Reading a nanobody interface with a MarR family regulator

The starting design is a nanobody modelled against a largely helical surface of its target, a DNA-binding MarR family transcriptional regulator from Pseudonocardia.

Target sequence: MSDPFFESRPEHMPLGKLVSWVGGAMQSYYRRSVARHGVTGTAIGVLGALAHAEGLSQRELAGRVGVTPATLTPVLDTLEQEGRIGRERDTSDRRIVRLWITDDGRTHLRTVFTEVAATFRAQMPQPPPEHEPIIREYLVAVLAAVSQDSGSGPGRHAAGDEPTGKGAER

Starting nanobody: QVQLVETGGGLVQPGGSLKLSCAASGSISSKMFPGWYRQAPGKQRELVATMTGKRAYISEDSVKGRFTISRDNAKNTVYLQMNSLKPEDTAVYYCNALSVGFFFDDYWGQGTQVTVSS

Co-folded model of the target and the binder:
Amino acid sequence: MSDPFFESRPEHMPLGKLVSWVGGAMQSYYRRSVARHGVTGTAIGVLGALAHAEGLSQRELAGRVGVTPATLTPVLDTLEQEGRIGRERDTSDRRIVRLWITDDGRTHLRTVFTEVAATFRAQMPQPPPEHEPIIREYLVAVLAAVSQDSGSGPGRHAAGDEPTGKGAER
Amino acid sequence: QVQLVETGGGLVQPGGSLKLSCAASGSISSKMFPGWYRQAPGKQRELVATMTGKRAYISEDSVKGRFTISRDNAKNTVYLQMNSLKPEDTAVYYCNALSVGFFFDDYWGQGTQVTVSS
Repeated sequence: MSDPFFESRPEHMPLGKLVSWVGGAMQSYYRRSVARHGVTGTAIGVLGALAHAEGLSQRELAGRVGVTPATLTPVLDTLEQEGRIGRERDTSDRRIVRLWITDDGRTHLRTVFTEVAATFRAQMPQPPPEHEPIIREYLVAVLAAVSQDSGSGPGRHAAGDEPTGKGAER
Repeated sequence: QVQLVETGGGLVQPGGSLKLSCAASGSISSKMFPGWYRQAPGKQRELVATMTGKRAYISEDSVKGRFTISRDNAKNTVYLQMNSLKPEDTAVYYCNALSVGFFFDDYWGQGTQVTVSS
């Protein structure tokens, strides 16, 4: 019995296109996994950035997360309403609003991260050990090739930090 | 690849102290969020302490004032100083490092037993 979807099957794609499709599928996977915890990838990015550097302005935070300040506004409002971040005017320059992560925000960040990581490890297939070096060599070569044309050097992106084939949403 | 190894556990009398160490093999960056978890018999694993950047946070009220987390980046090591130990602190203690980035990666040690009994 033949399979009627033959032309679009992953088994017949050129490998470079398959890698690209897998990258997109992985981003969608992480987005859904994070969403099961009631948060977006942007919200997790905000919590991660504030955990590294408290007291950021909204503009500074937007730069680190890789989005516009306007995109951040509804995310920050939700996180504050949930008690996971706070806002406070700068004591030296009251025109600046500074953002920080709360203790509840830190706990939420770790919970989401560890649960998403655990789910990923449980679901990710492992290749036979004898095939792993060859697969790794190819994927590393693809990553190197596509990163050279960015003009920013390898690994410049966001976690907001970037590039291309990411787990967390930008 | 990062591997985490905990040391410093053992048997101690109530009121005693222990210092747990978590040595990382491989490259561990200052962007990772180290943490200590514990799991008592029959209980779920719980976060005890974490660091974000240089800021330490003790997440369990029952250990605030008694436990301190710190790190030594030159030795690639994270510590949990445990003072005034009580029988309810008896657990397996796990070191964890959370990688903040586009991927949801974490690393766990195998754990070290801490037993507080007279």

Numbering runs sequentially along each chain, with no antibody scheme, and residues belong to the nanobody unless marked as the target's. Target R110 is ringed by hydrogen bonds with Y37, T50, N96 and the backbone of F33. CDR1 rests on target A51 and H52, while R55 in CDR2 pairs with target E54. In CDR3, L98, V100 and F104 gather around target F113, and D106 forms a salt bridge with target R121. Every structure and outcome here is computed, with no experiment behind it.

1. Q: Are the swaps F33L, T50I and G101Y expected to raise or lower affinity? A: Expected to lower it sharply. No reliable pose emerges. F33 normally lies against target A51, H52 and L109, and T50 hydrogen-bonds to target R110. Losing the ring and the hydroxyl may matter, but their effects cannot be separated from G101Y.

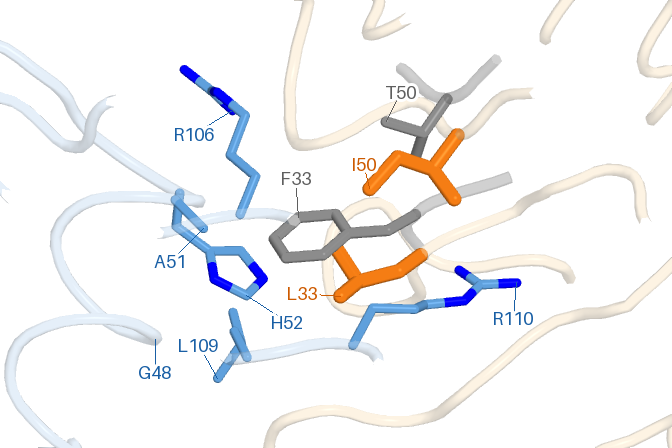
F33L and T50I near target A51, H52 and R110, with old side chains gray, new ones orange and target residues blue. Here and below, any dashes link polar atoms that lie close in one sampled model; a bond that most other predictions lack is treated as absent in the text.

2. Q: How do N96Q, F103Y and F104P alter recognition of the target? A: Predicted recognition improves greatly, and all three carry forward in the best design so far. The pose shifts. The longer Q96 hydrogen-bonds to target T114 as well as R110. Where F103 only grazes the surface, Y103 settles on target M26 and F120. P104 keeps much of the old hydrophobic patch and adds target F120, while the P34 backbone bonds to target R110. Proline may stiffen CDR3 in a useful shape, though no single swap can take the credit.

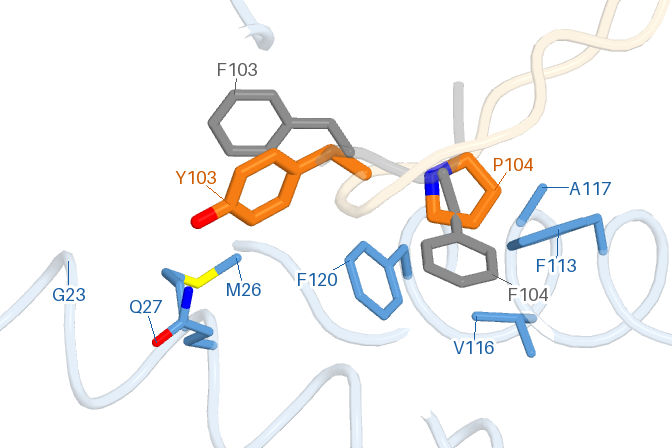
F104P and F103Y beside target M26, F113, V116, A117 and F120.

3. Q: Are K31S, A56S and V100I favourable for binding? A: No, they are predicted to be unfavourable. The short S31 loses lysine's contact with target H52, a plausible cost. I100 touches the same residues as valine, and position 56 makes no lasting contact either way. Elsewhere, Y103 leaves target F120 and D105 loses a salt bridge to target R121.

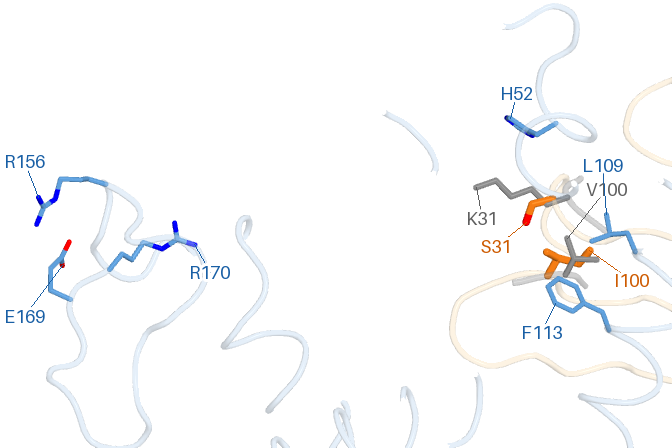
V100I and K31S with target H52, L109 and F113.

4. Q: Should K31Y, T50H and G101Y enhance or reduce affinity? A: They are expected to reduce it. Y31 still meets target H52, and Y101 finds no steady partner. H50 leans on target R106 and R110 but lacks threonine's hydrogen bond to the latter, and Y103 slips off target M26. Either loss could contribute.

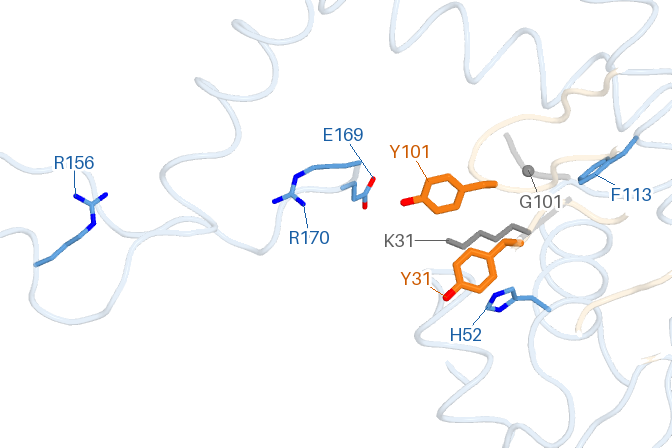
K31Y and G101Y with target H52 and F113.

5. Q: What do G35T, R55L and V100L do to recognition? A: Predicted recognition worsens greatly, leaving no dependable pose. Leucine cannot replace the salt bridges from R55 to target E54 and D103. Threonine may also crowd the spot where G35 brushes target R110.

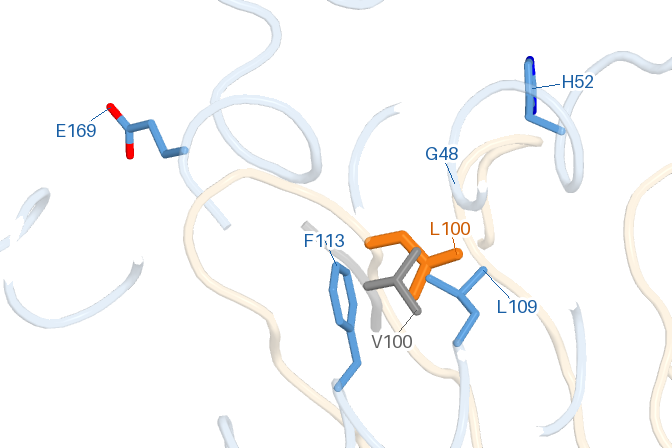
V100L near target G48, H52, L109 and F113.

6. Q: Do F33Y, P104E and D106N favour binding? A: No, the prediction is strongly unfavourable. With no convincing pose, only the old contacts offer clues. P104 sits among target Y30, F113, V116, A117 and F120, a greasy setting likely to suit glutamate poorly. N106 also lacks the charge that pairs with target R121.

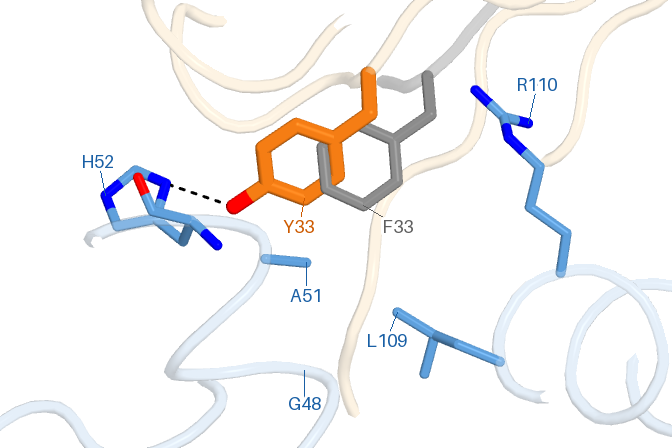
F33Y beside target A51, H52, L109 and R110.

7. Q: Are R55D, G101A and P104N expected to strengthen or weaken binding? A: Expected to weaken it severely. The nanobody cannot be placed with confidence. Aspartate at 55 would face the acidic target E54 and D103, probably turning attraction into repulsion, while N104 would bring a polar amide to a hydrophobic patch.

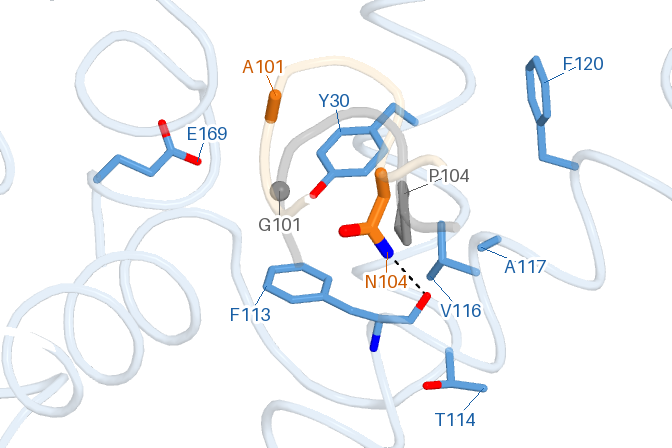
P104N and G101A with target Y30, F113, V116, A117 and F120.

8. Q: How does recognition respond to Y57T, Q96N and V100I? A: It is predicted to stay about the same, and the swaps are not kept. T57 adds a hydrogen bond to target D103, and I100 trades target L109 for G48. Meanwhile, the shorter N96 no longer reaches target T114, and R55 loses its bridge to target D103. Gains and losses may cancel.

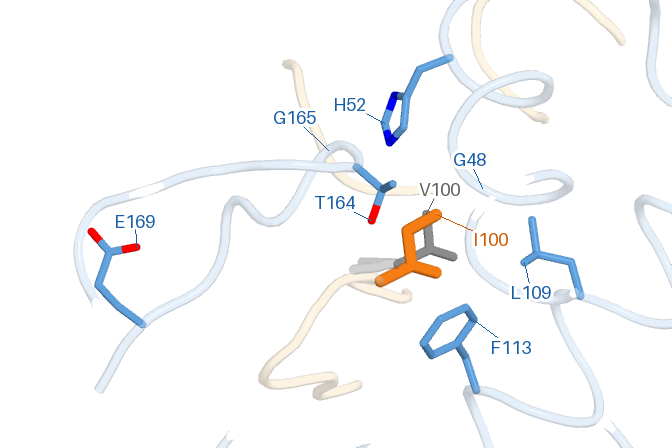
V100I near target G48, L109 and F113.

9. Q: Are G35L and T52L favourable changes? A: No, they are predicted to be very unfavourable, and no trustworthy pose results. T52 hydrogen-bonds to target R106, which a leucine side chain cannot do. As in round 5, bulk at 35 may intrude on the space around target R110.

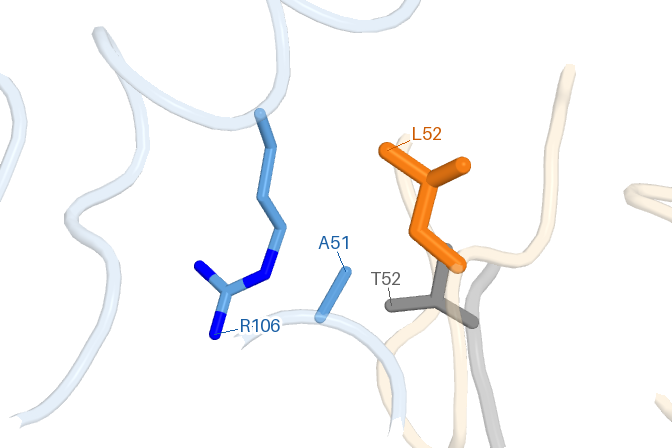
T52L beside target A51 and R106.

10. Q: Should P34L, L98K and G101Y raise or lower affinity? A: They are expected to lower it greatly. The pose becomes uncertain. L98 normally rests against target R110 and F113, so lysine would put a positive charge beside an arginine. Replacing P34 may also disturb its backbone bond to target R110.

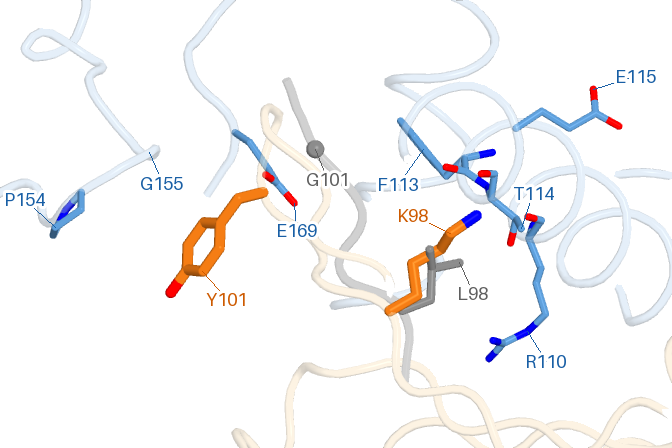
G101Y and L98K, overlaid on the earlier design's pose, with target R110, F113 and T114.

11. Q: How do P34Q and D106M affect recognition? A: Modelled recognition becomes far worse, with no settled pose. The swaps remove the salt bridge from D106 to target R121 and alter a residue whose backbone bonds to target R110. Proline's rigidity may be what holds that backbone in position.

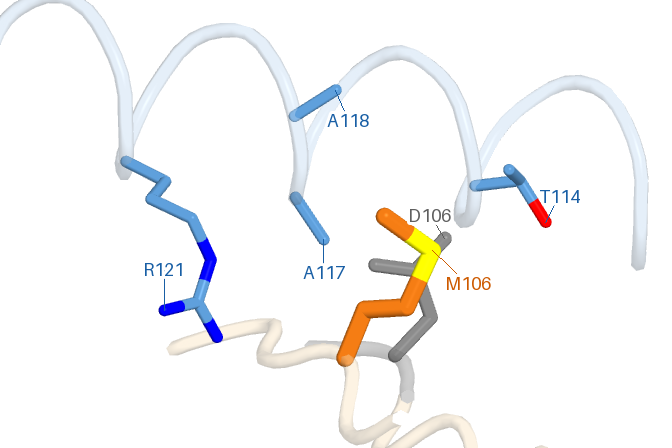
D106M near target T114, A117 and R121.

12. Q: Would T50S and Y103K favour binding? A: No, they are predicted to be unfavourable. S50 touches target R110 but loses the hydrogen bond despite keeping a hydroxyl, so threonine's methyl may help orient that group. K103 abandons target M26 and F120 and merely skims target Y30, consistent with a nonpolar patch that prefers a ring to a charge.

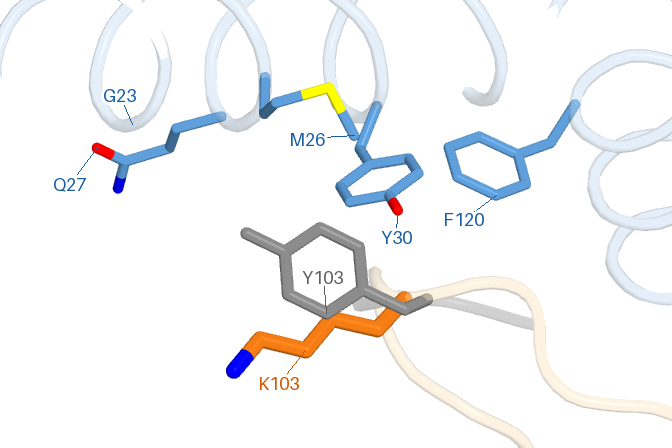
Y103K with target M26, Y30 and F120.

13. Q: Are P34R, Q96Y and Y103L expected to enhance or reduce affinity? A: Expected to reduce it sharply. The pose shifts, and positions 33, 34 and 96 all lose their hydrogen bonds to target R110. The bond from 96 to target T114 goes too, and F33 leaves target A51 and H52. L103 still reaches target F120, suggesting that the main damage lies around the arginine.

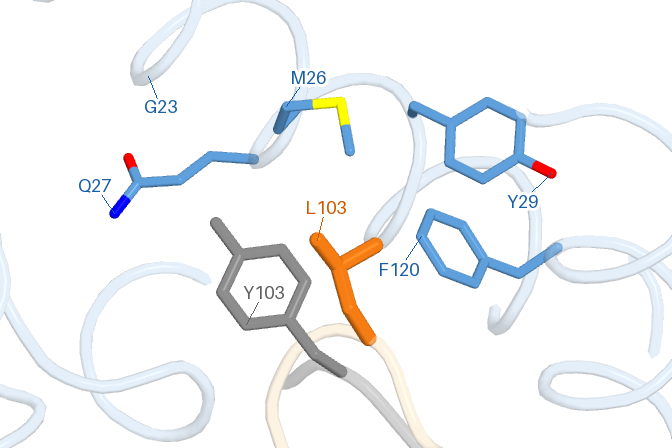
Y103L with target M26, Q27 and F120.

14. Q: How do Q96N and V100L change recognition? A: Predicted recognition worsens. N96 keeps its bond to target R110 but not T114, while L100 retains valine's partners. F102 comes off target Y30, and P104 off target F120. Since Q96N is tolerated in round 8, leucine may be unsettling CDR3, though it is never tested alone.

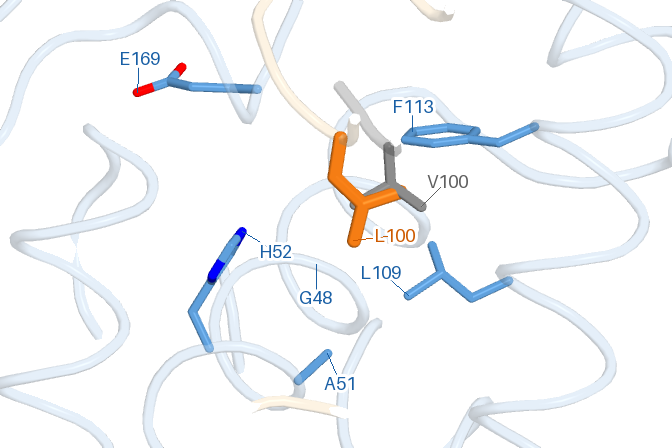
V100L beside target A51, H52, L109 and F113.

15. Q: Are A56S and S99R favourable for binding? A: Yes, they are predicted to be favourable, and both join the best design so far. Neither position touches the target steadily, before or after. R55 packs more closely on target E54, but the salt bridges from R55 to target D103 and from D105 to target R121 disappear. The contacts do not explain this gain.

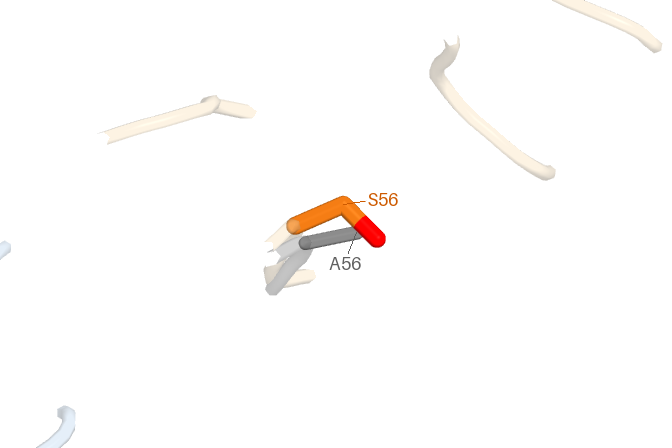
A56S, with no target residue near enough to draw.

16. Q: Should F33L, Y57H and F102I strengthen or weaken binding? A: They are expected to weaken it. H57 gains a hydrogen bond to target T107, but L33 loses target A51, and I102 keeps target Y30 while giving up M26 and Q27. Y103 also parts from target M26, F120 and M124. The smaller aliphatic side chains probably cover these surfaces less well than rings.

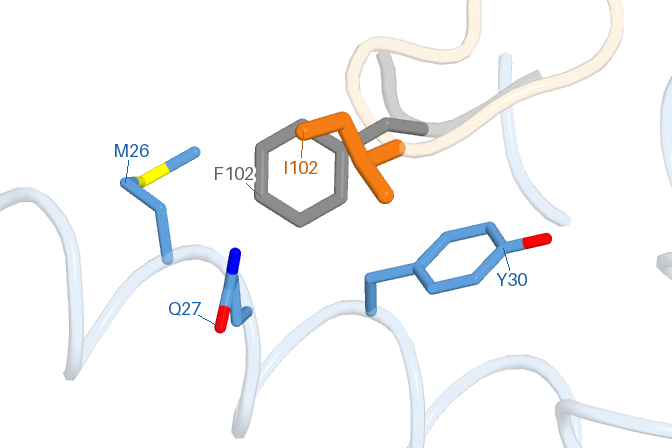
F102I beside target M26, Q27 and Y30.

17. Q: How do G53K, Y57T and D106S alter recognition? A: Predicted recognition improves, and all three are kept. Where G53 hardly meets the target, K53 forms a backbone-to-backbone hydrogen bond with target A51 and lies against target H52. T57 keeps tyrosine's packing and adds hydrogen bonds to target D103 and R106, although T52 loses its own to the latter. S106 trades the salt bridge with target R121 for a backbone bond. New bonds also link M51 to target R110 and S59 to target T107. A better-seated CDR2 may explain the gain.

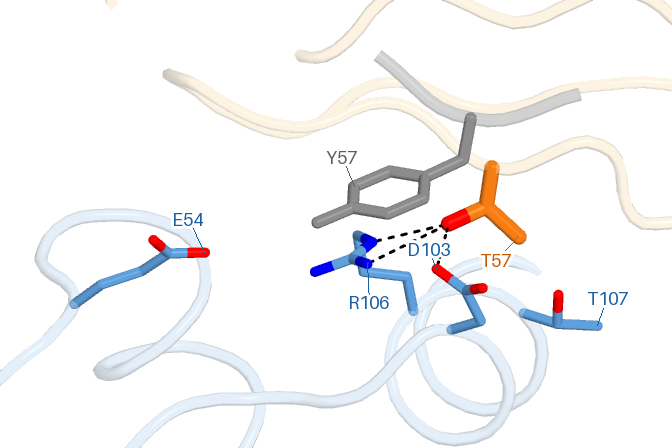
Y57T with target E54, D103, R106 and T107.

The best design overall comes from round 17 and is predicted to bind far better than the start, with a confidently modelled interface. It carries G53K, A56S, Y57T, N96Q, S99R, F103Y, F104P and D106S.

Final nanobody: QVQLVETGGGLVQPGGSLKLSCAASGSISSKMFPGWYRQAPGKQRELVATMTKKRSTISEDSVKGRFTISRDNAKNTVYLQMNSLKPEDTAVYYCQALRVGFYPDSYWGQGTQVTVSS

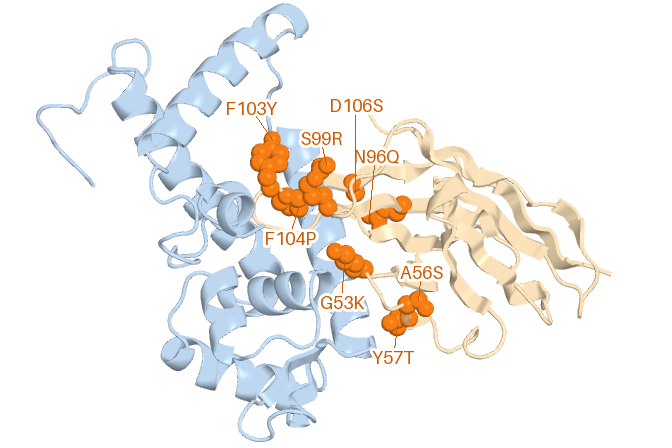
The whole final complex, with the target pale blue, the nanobody pale orange and side chains that differ from the start as orange spheres.

Because swaps always come in groups, what this target wants at each position is an inference. The predictions favour a hydrogen-bonding cradle for target R110, built from T50, Q96 and the backbones of F33, P34 and M51, with nonpolar L98 alongside and glycine at 35. Along CDR2, they favour small hydroxyl side chains at 52, 57 and 59 facing target D103, R106 and T107, a backbone bond from 53 to target A51, and a positive charge at 55 for target E54.

For packing, they favour F33 against target A51 and H52, valine at 100 and proline at 104 around target F113, and aromatic rings at 102 and 103 over target Y30, M26 and F120. Position 106 need not be acidic, as the final design holds target R121 through D105 and the S106 backbone.

The changes to avoid, on these predictions, are replacing P34 or T50, adding bulk at 35 or 101, removing the positive charge at 55, shrinking the aromatic contacts, and placing charged side chains at 98, 103 or 104.